User: How does a binder grip a site where greasy side chains sit among charged and polar ones, many of them on loops? The target is the bacterial toxin YoeB, and the binder is a 94-residue minibinder.

Target sequence: MKLIFSEQSWSDYLYWQQIDKKIIKRINELIKDIKRTPFSGIGKPEPLKHNLAGFWSRRITDEHRLIYRITDSAIEIASCRYHY

Starting binder: EDFDDLLDLAEKEGLSEALAIRLFARMRERVGRDGGARAAFVLREILISTAARNPERVRRAAEAVLRSPEFTERDRRRIRRFMRRVLREARRLR

Backbone model:
């Protein structure tokens, strides 16, 4: 199963690599758990609604979320940093 | 009225100026709170989708939000930054 980052989520990932190694370790832990069990497990997985049906959220911290979608062939990471 | 209900309304009926003001007021309430990142992501994606189809509607909505007296200057800076990113991304999709 492939792991695909959007332009936004790759920028988020690089940001965390520079700023906070604990956050990057948590993101990696979440991705590993998504590979094992896509819709359950650590980080309180929750489905998104509206025009984002099919996307899921897992907690990185109180503030930040890992937003992802599962396709037949890939885990697609849409975001891993709060941007508001 | 719940943030998710307002997002549903925007998706079904389109983004009015009044609805935009309410959405950003509710987004303000979520800054730094649990679920705020999810809400921000969903709002962003709906606005990008709207702007890809009708950028002028989104521009008018943004102007109405920035004119609303209920937002502080700090709120306006945050909203302005957010909307600039939305409109930039929407242009790439057109």
């Amino acid at each position: 199963m492939k792991l695909i980052f959007s332009e936004q989520s790759w920028s988020d990932y690089l940001y965390w690599q520079q700023i906070d190694k604990k956050i990057i370790k948590r993101i990696n832990e979440l991705i590993k758990d998504i590979k094992r069990t896509p819709f359950s497990g650590i980080g309180k997985p929750e489905p998104l609604k509206h025009n984002l049906a099919g996307f899921w959220s897992r907690r990185i911290t109180d503030e930040h979320r890992l937003i992802y979608r599962i396709t037949d062939s890939a885990i697609e990471i849409a975001s891993c940093r709060y941007h508001y | 009225e719940d943030f998710d209900d307002l997002l549903d309304l925007a998706e079904k009926e389109g983004l009015s100026e009044a609805l935009a003001i309410r959405l950003f007021a509710r987004m303000r309430e979520r800054v730094g709170r649990d679920g705020g990142a999810r809400a921000a992501f969903v709002l962003r994606e709906i606005l990008i989708s709207t702007a890809a189809r009708n950028p002028e509607r989104v521009r008018r909505a943004a102007e109405a939000v920035l004119r609303s007296p209920e937002f502080t200057e700090r709120d306006r800076r945050r909203i302005r930054r957010f909307m600039r990113r939305v409109l930039r991304e929407a242009r790439r999709l057109r």

Model: It has to cover the nonpolar surface while giving partners to any polar groups it cuts off from water. Every structure and binding effect here comes from modelling and a computed interface score, with nothing measured. Each variant carries edits to the binder and is compared with the baseline, the best design so far.

User: What does Met27Phe, in helix 2, do?

Model: It is predicted to impair binding. Neither the start nor this variant can be placed reliably on the target, so contacts offer no explanation. The start remains the baseline.

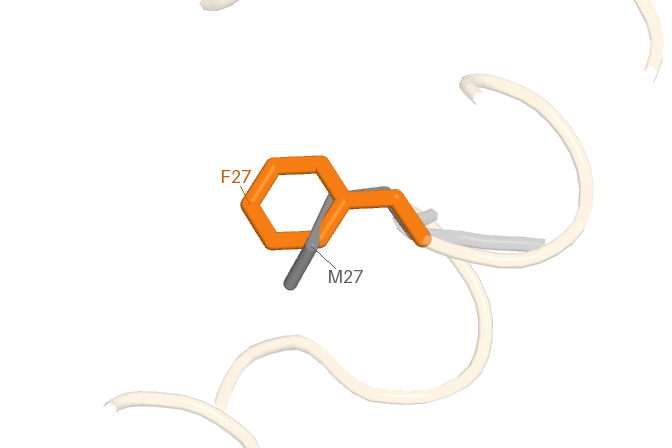
Met27Phe, with the old binder overlaid on the new pose, the old side chain gray and the new one orange; target residues, otherwise blue, are too distant to appear. Dashes in these pictures mark polar contacts in a single prediction; the text follows the consensus of the predictions, so the two can differ.

User: And Met27Phe together with Arg38Gln, in helix 3?

Model: The pair is predicted to improve binding and becomes the baseline. The binder now has a defined placement: its Phe27 rests against target Tyr84, while its Gln38 hydrogen-bonds to target Glu46 and Arg65 and contacts Leu48 and Ser57. Only Arg38Gln separates this from the previous variant, perhaps helping by removing a positive charge beside target Arg65.

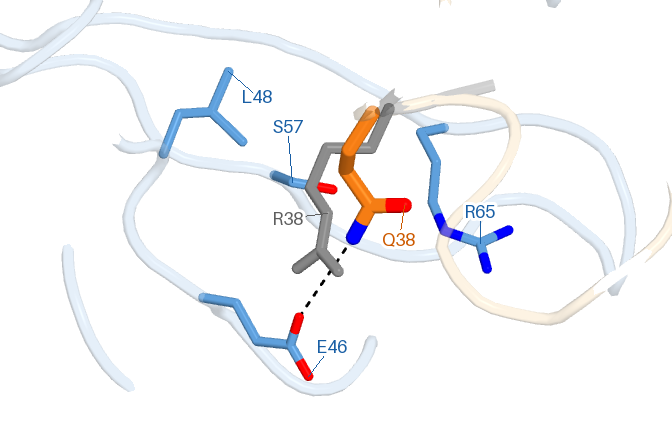
Arg38Gln with target Glu46, Leu48, Ser57 and Arg65.

User: What about Phe41Trp, also in helix 3?

Model: It is predicted to weaken binding greatly, so Phe41 stays. That ring nestles among target Leu48, Leu52, Ile67, Ala78 and Ser79, whereas the variant has no dependable placement. Tryptophan may be too bulky for this mostly nonpolar patch.

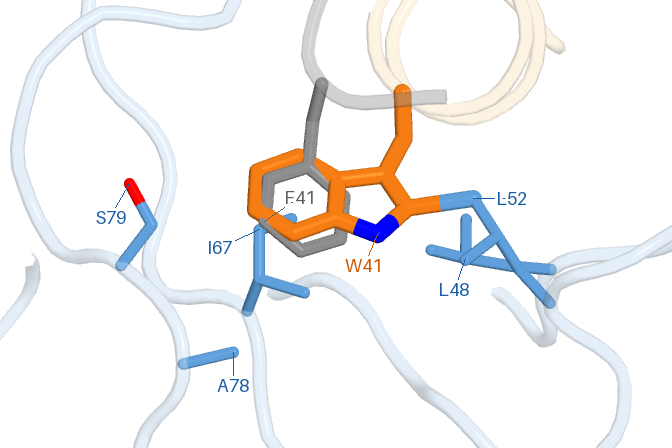
Phe41Trp with target Leu48, Leu52, Ile67, Ala78 and Ser79.

User: How do Asp4Leu, in helix 1, and Val31Met, in helix 2, fare?

Model: They are far inferior by the score and are dropped. In the baseline, Asp4 hydrogen-bonds to target His50 and Val31 leans on target Tyr84. The variant's docking is uncertain. Leucine cannot make that hydrogen bond and methionine needs more room, so either could be responsible.

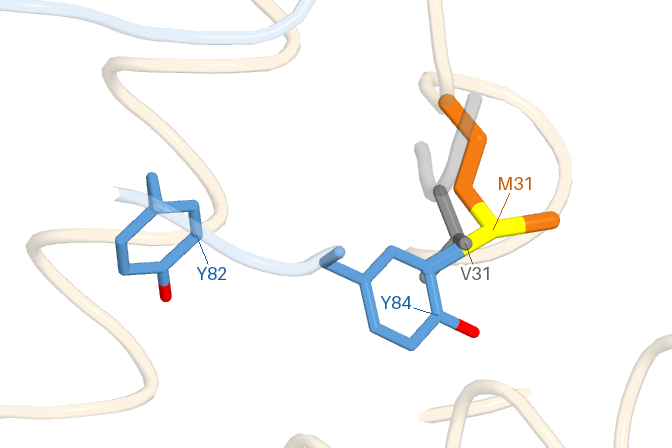
Val31Met with target Tyr82 and Tyr84.

User: What of Gly32Trp, in helix 2, with Ile46Gln, in helix 3?

Model: The combination is predicted to be severely damaging, and the baseline stands. Gly32 grazes target Tyr82 and Ile46 contacts target Asn51, but no clear binding mode survives the edits. Crowding by tryptophan is plausible, though the two effects cannot be separated.

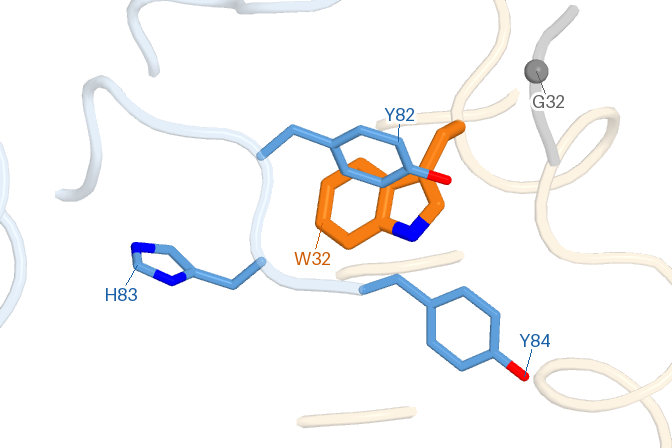
Gly32Trp, overlaid on the baseline pose, with target Tyr82, His83 and Tyr84.

User: And Gly35Phe, in a loop, with Arg78Tyr, in helix 5?

Model: These are predicted to destabilize the complex greatly, and neither is kept. Gly35 lies just within reach of target Arg65, while Arg78 rests on target Tyr84 and hydrogen-bonds to its backbone. The variant cannot be positioned with confidence, possibly because of added bulk in the loop or loss of that bond.

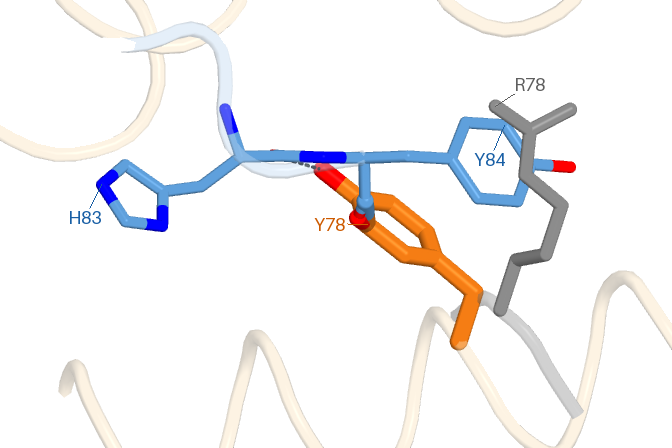
Arg78Tyr with target His83 and Tyr84.

User: What happens with Asp4Ala and the loop edit Asp34His?

Model: Binding is predicted to weaken sharply, so both aspartates stay. Asp34 forms salt bridges with target Arg59 and Arg65, and Asp4 bonds to target His50. Without them the placement becomes unreliable, suggesting that at least one of these acids matters.

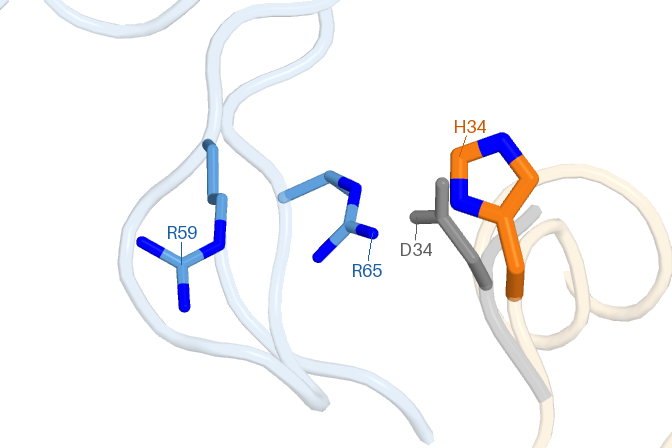
Asp34His with target Arg59 and Arg65.

User: How about Val42Arg, in helix 3?

Model: It is predicted to impair binding severely and is discarded. Val42 sits against target His50 and Leu52, and with arginine no trustworthy arrangement emerges. A long, charged side chain probably fits poorly where a compact, nonpolar one lies.

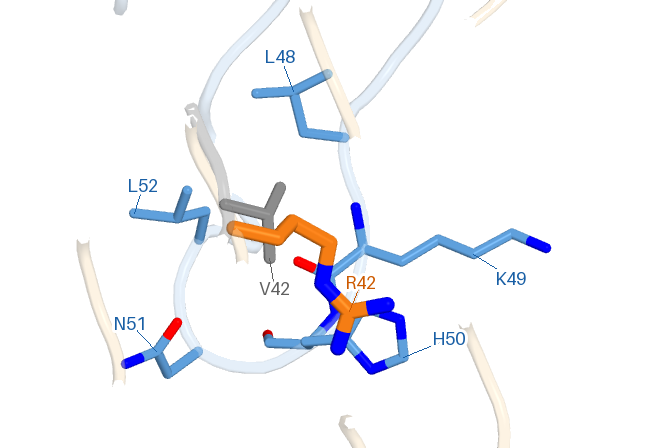
Val42Arg, overlaid on the baseline pose, with target Leu48, Lys49, His50, Asn51 and Leu52.

User: And Ile46Ser with Arg78Val?

Model: By the score this variant is far inferior, leaving the baseline unchanged. The edits shorten the side chains that meet target Asn51 and Tyr84, respectively, and the docking becomes uncertain. Valine cannot reproduce arginine's hydrogen bond, but serine may share the blame.

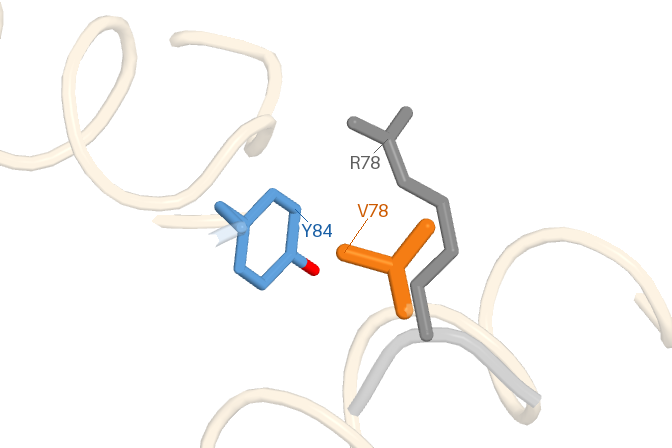
Arg78Val, overlaid on the baseline pose, with target Tyr84.

User: What does Val31Ala do?

Model: It is predicted to strengthen binding greatly and joins the baseline. Alanine keeps valine's contact with target Tyr84 and adds a hydrogen bond from its own backbone to target Tyr82, perhaps because the smaller side chain allows a closer approach. Elsewhere, binder Asp4 gains a salt bridge with target Lys49 and binder Phe41 reaches target Phe55, while binder Ile46 leaves target Asn51.

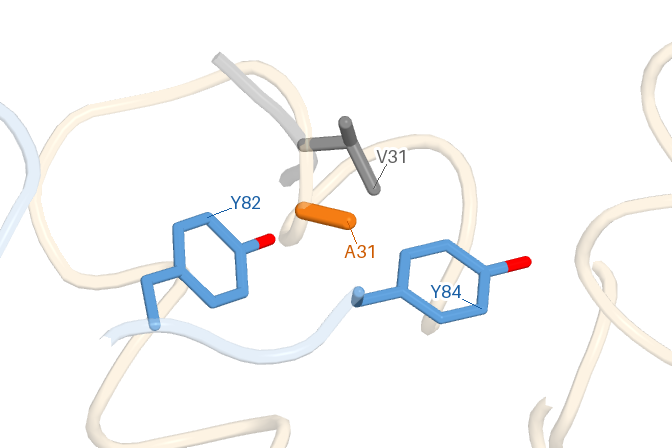
Val31Ala with target Tyr82 and Tyr84.

User: What about Ile79Val, in helix 5?

Model: It is predicted to weaken binding, so isoleucine stays. Either residue only brushes target Tyr84, which explains little. Binder Glu89 does come near target Glu7 in the variant, and repulsion between them may contribute.

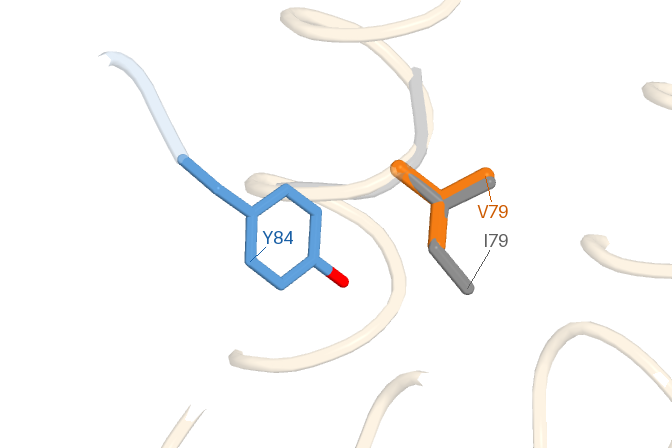
Ile79Val with target Tyr84.

User: How does Arg78Asn fare?

Model: This edit is predicted to be damaging and is not kept. Asparagine still touches target Tyr84 but loses the hydrogen bond to its backbone, presumably for lack of reach. Binder Arg44 and Arg81 gain bonds to the backbones of target His83 and Tyr84, respectively, apparently without making up the loss.

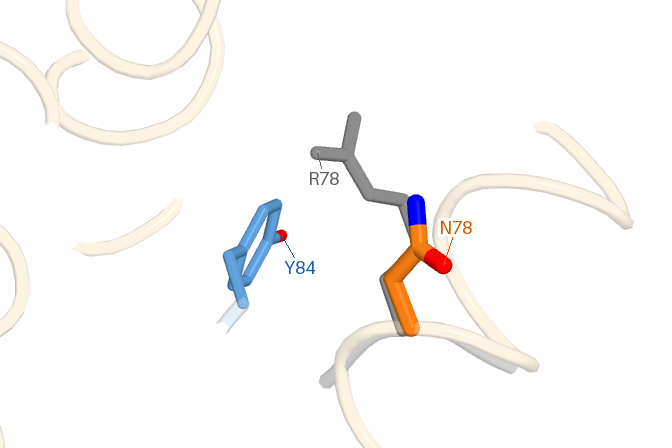
Arg78Asn with target Tyr84.

User: And Phe27Leu with Phe82Val, in helix 5?

Model: Together they are predicted to destabilize the complex severely, so both rings stay. Each phenylalanine presses against target Tyr84; Leu27 keeps that contact, but Val82 hardly reaches. Binder Phe24 now meets the same tyrosine, while binder Ala31 loses both it and the bond to target Tyr82. The smaller side chains may enclose Tyr84 less well, though their separate shares are unknown.

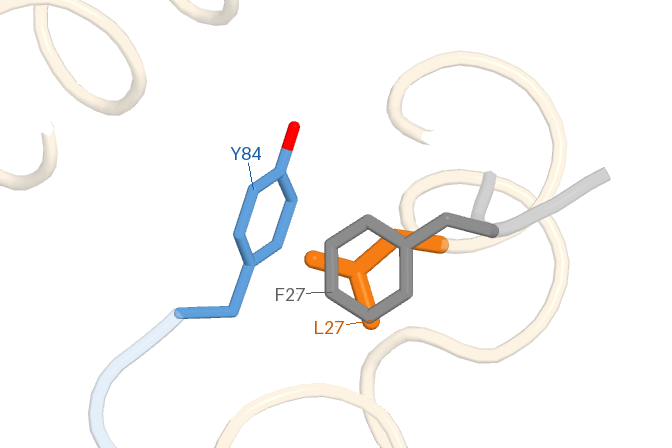
Phe27Leu with target Tyr84.

User: What comes of Glu45Gln and Thr50Ile, both in helix 3?

Model: They are predicted to be advantageous, and both enter the baseline. Binder residue 45 contacts target Leu52 before and after, and residue 50 has no lasting target contact in either form. Elsewhere, binder Arg44 gains a hydrogen bond to the backbone of target His83, and binder Arg85 meets target Gln8. Removing a charge beside leucine may help, but neither edit can be credited alone.

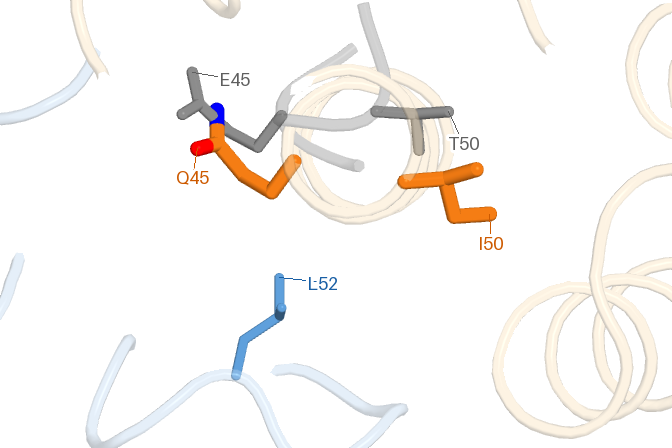
Glu45Gln and Thr50Ile with target Leu52.

User: What about Ala31Ile with Phe41Leu?

Model: The pair is predicted to impair binding greatly and is set aside. In the baseline, Ala31 engages target Tyr82 and Tyr84, and Phe41 covers the nonpolar patch. The variant has no settled placement. Extra bulk at 31 or the missing ring at 41 could account for that.

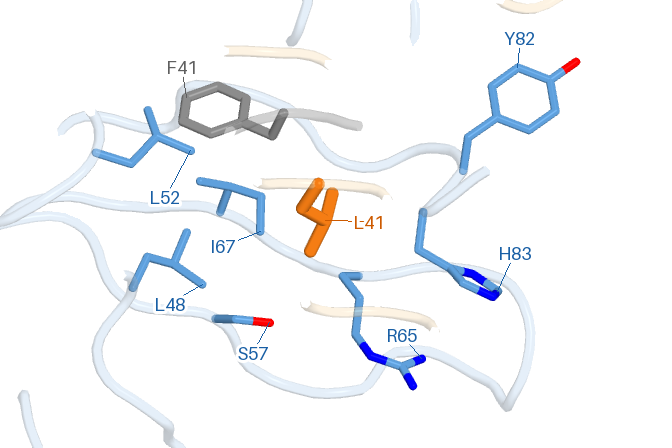
Phe41Leu with target Leu48, Leu52, Ser57, Arg65, Ile67, Tyr82 and His83.

User: And Phe41Val with Arg78Met?

Model: This variant is far inferior by the score, and the baseline holds. Its position on the target is unresolved. Valine is probably too small to span target Leu48, Leu52, Phe55, Ile67 and Ala78 as Phe41 does, and methionine cannot donate Arg78's hydrogen bond to target Tyr84. Either loss might dominate.

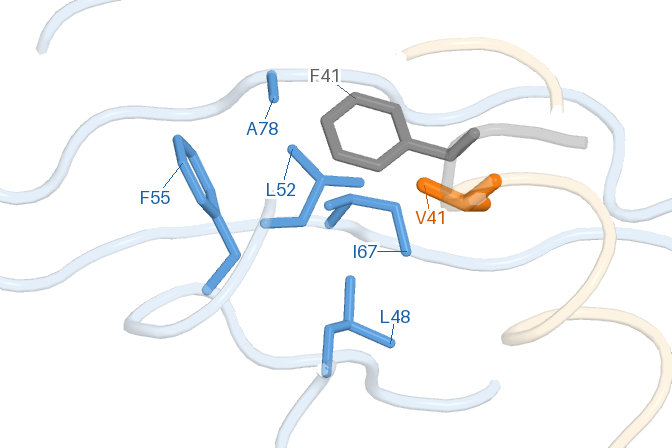
Phe41Val with target Leu48, Leu52, Phe55, Ile67 and Ala78.

User: What does Gly36Asp, in helix 3, do?

Model: It is predicted to be highly damaging, so glycine stays. Gly36 only skims target Tyr82, whereas aspartate lies against it and hydrogen-bonds to it. Binder Glu11 also gains a bond to the backbone of target Asn51. However, binder Ala31 loses its hold on target Tyr82 and Tyr84, and binder Phe41 loses target Leu48. The new contacts seem to displace more valuable ones.

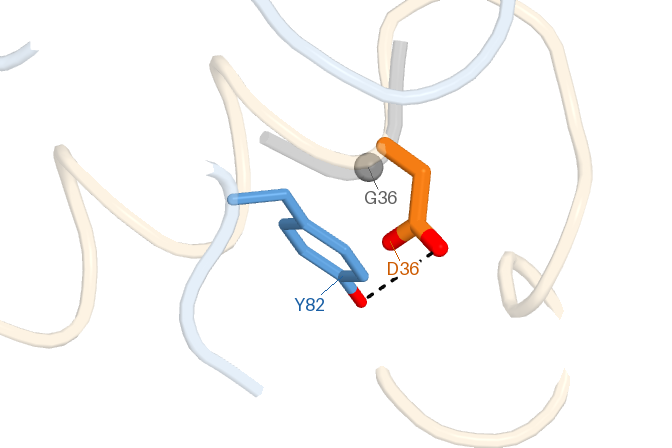
Gly36Asp with target Tyr82.

User: Which design is best overall?

Model: The one carrying Met27Phe, Val31Ala, Arg38Gln, Glu45Gln and Thr50Ile. It is far superior to the start by the score, and its interface is modelled with confidence.

Final binder: EDFDDLLDLAEKEGLSEALAIRLFARFRERAGRDGGAQAAFVLRQILISIAARNPERVRRAAEAVLRSPEFTERDRRRIRRFMRRVLREARRLR

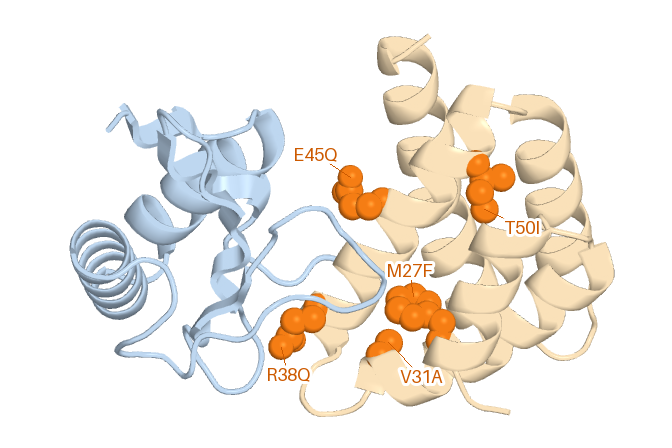
The whole final complex, with the target pale blue, the binder pale orange and side chains that differ from the start as orange spheres.

User: So what does this target want from a binder?

Model: The predictions favor a nonpolar core of closely matched size. Binder Phe41 covers target Leu48, Leu52, Phe55, Ile67 and Ala78, with the compact binder Val42 alongside. A second cluster surrounds target Tyr84 with binder Phe27, Phe82 and Arg78, the last long enough to donate a hydrogen bond to its backbone. A small alanine at binder position 31 suits the approach to target Tyr82.

Around these, they favor neutral, polar Gln38 and acidic Asp34 facing target Arg65, and acidic Asp4 facing target Lys49 and His50. The case for the two aspartates, like that for Phe27 and Phe82, rests on contacts and paired edits.

They disfavor arginine at binder positions 38 and 42, tryptophan at 41, aspartate at 36, asparagine at 78 and valine at 79. Paired edits also caution against shrinking Phe41 or adding bulk at 31, 32 and 35. An extra hydrogen bond is not expected to help if it disturbs the fit around target Leu48, Tyr82 and Tyr84.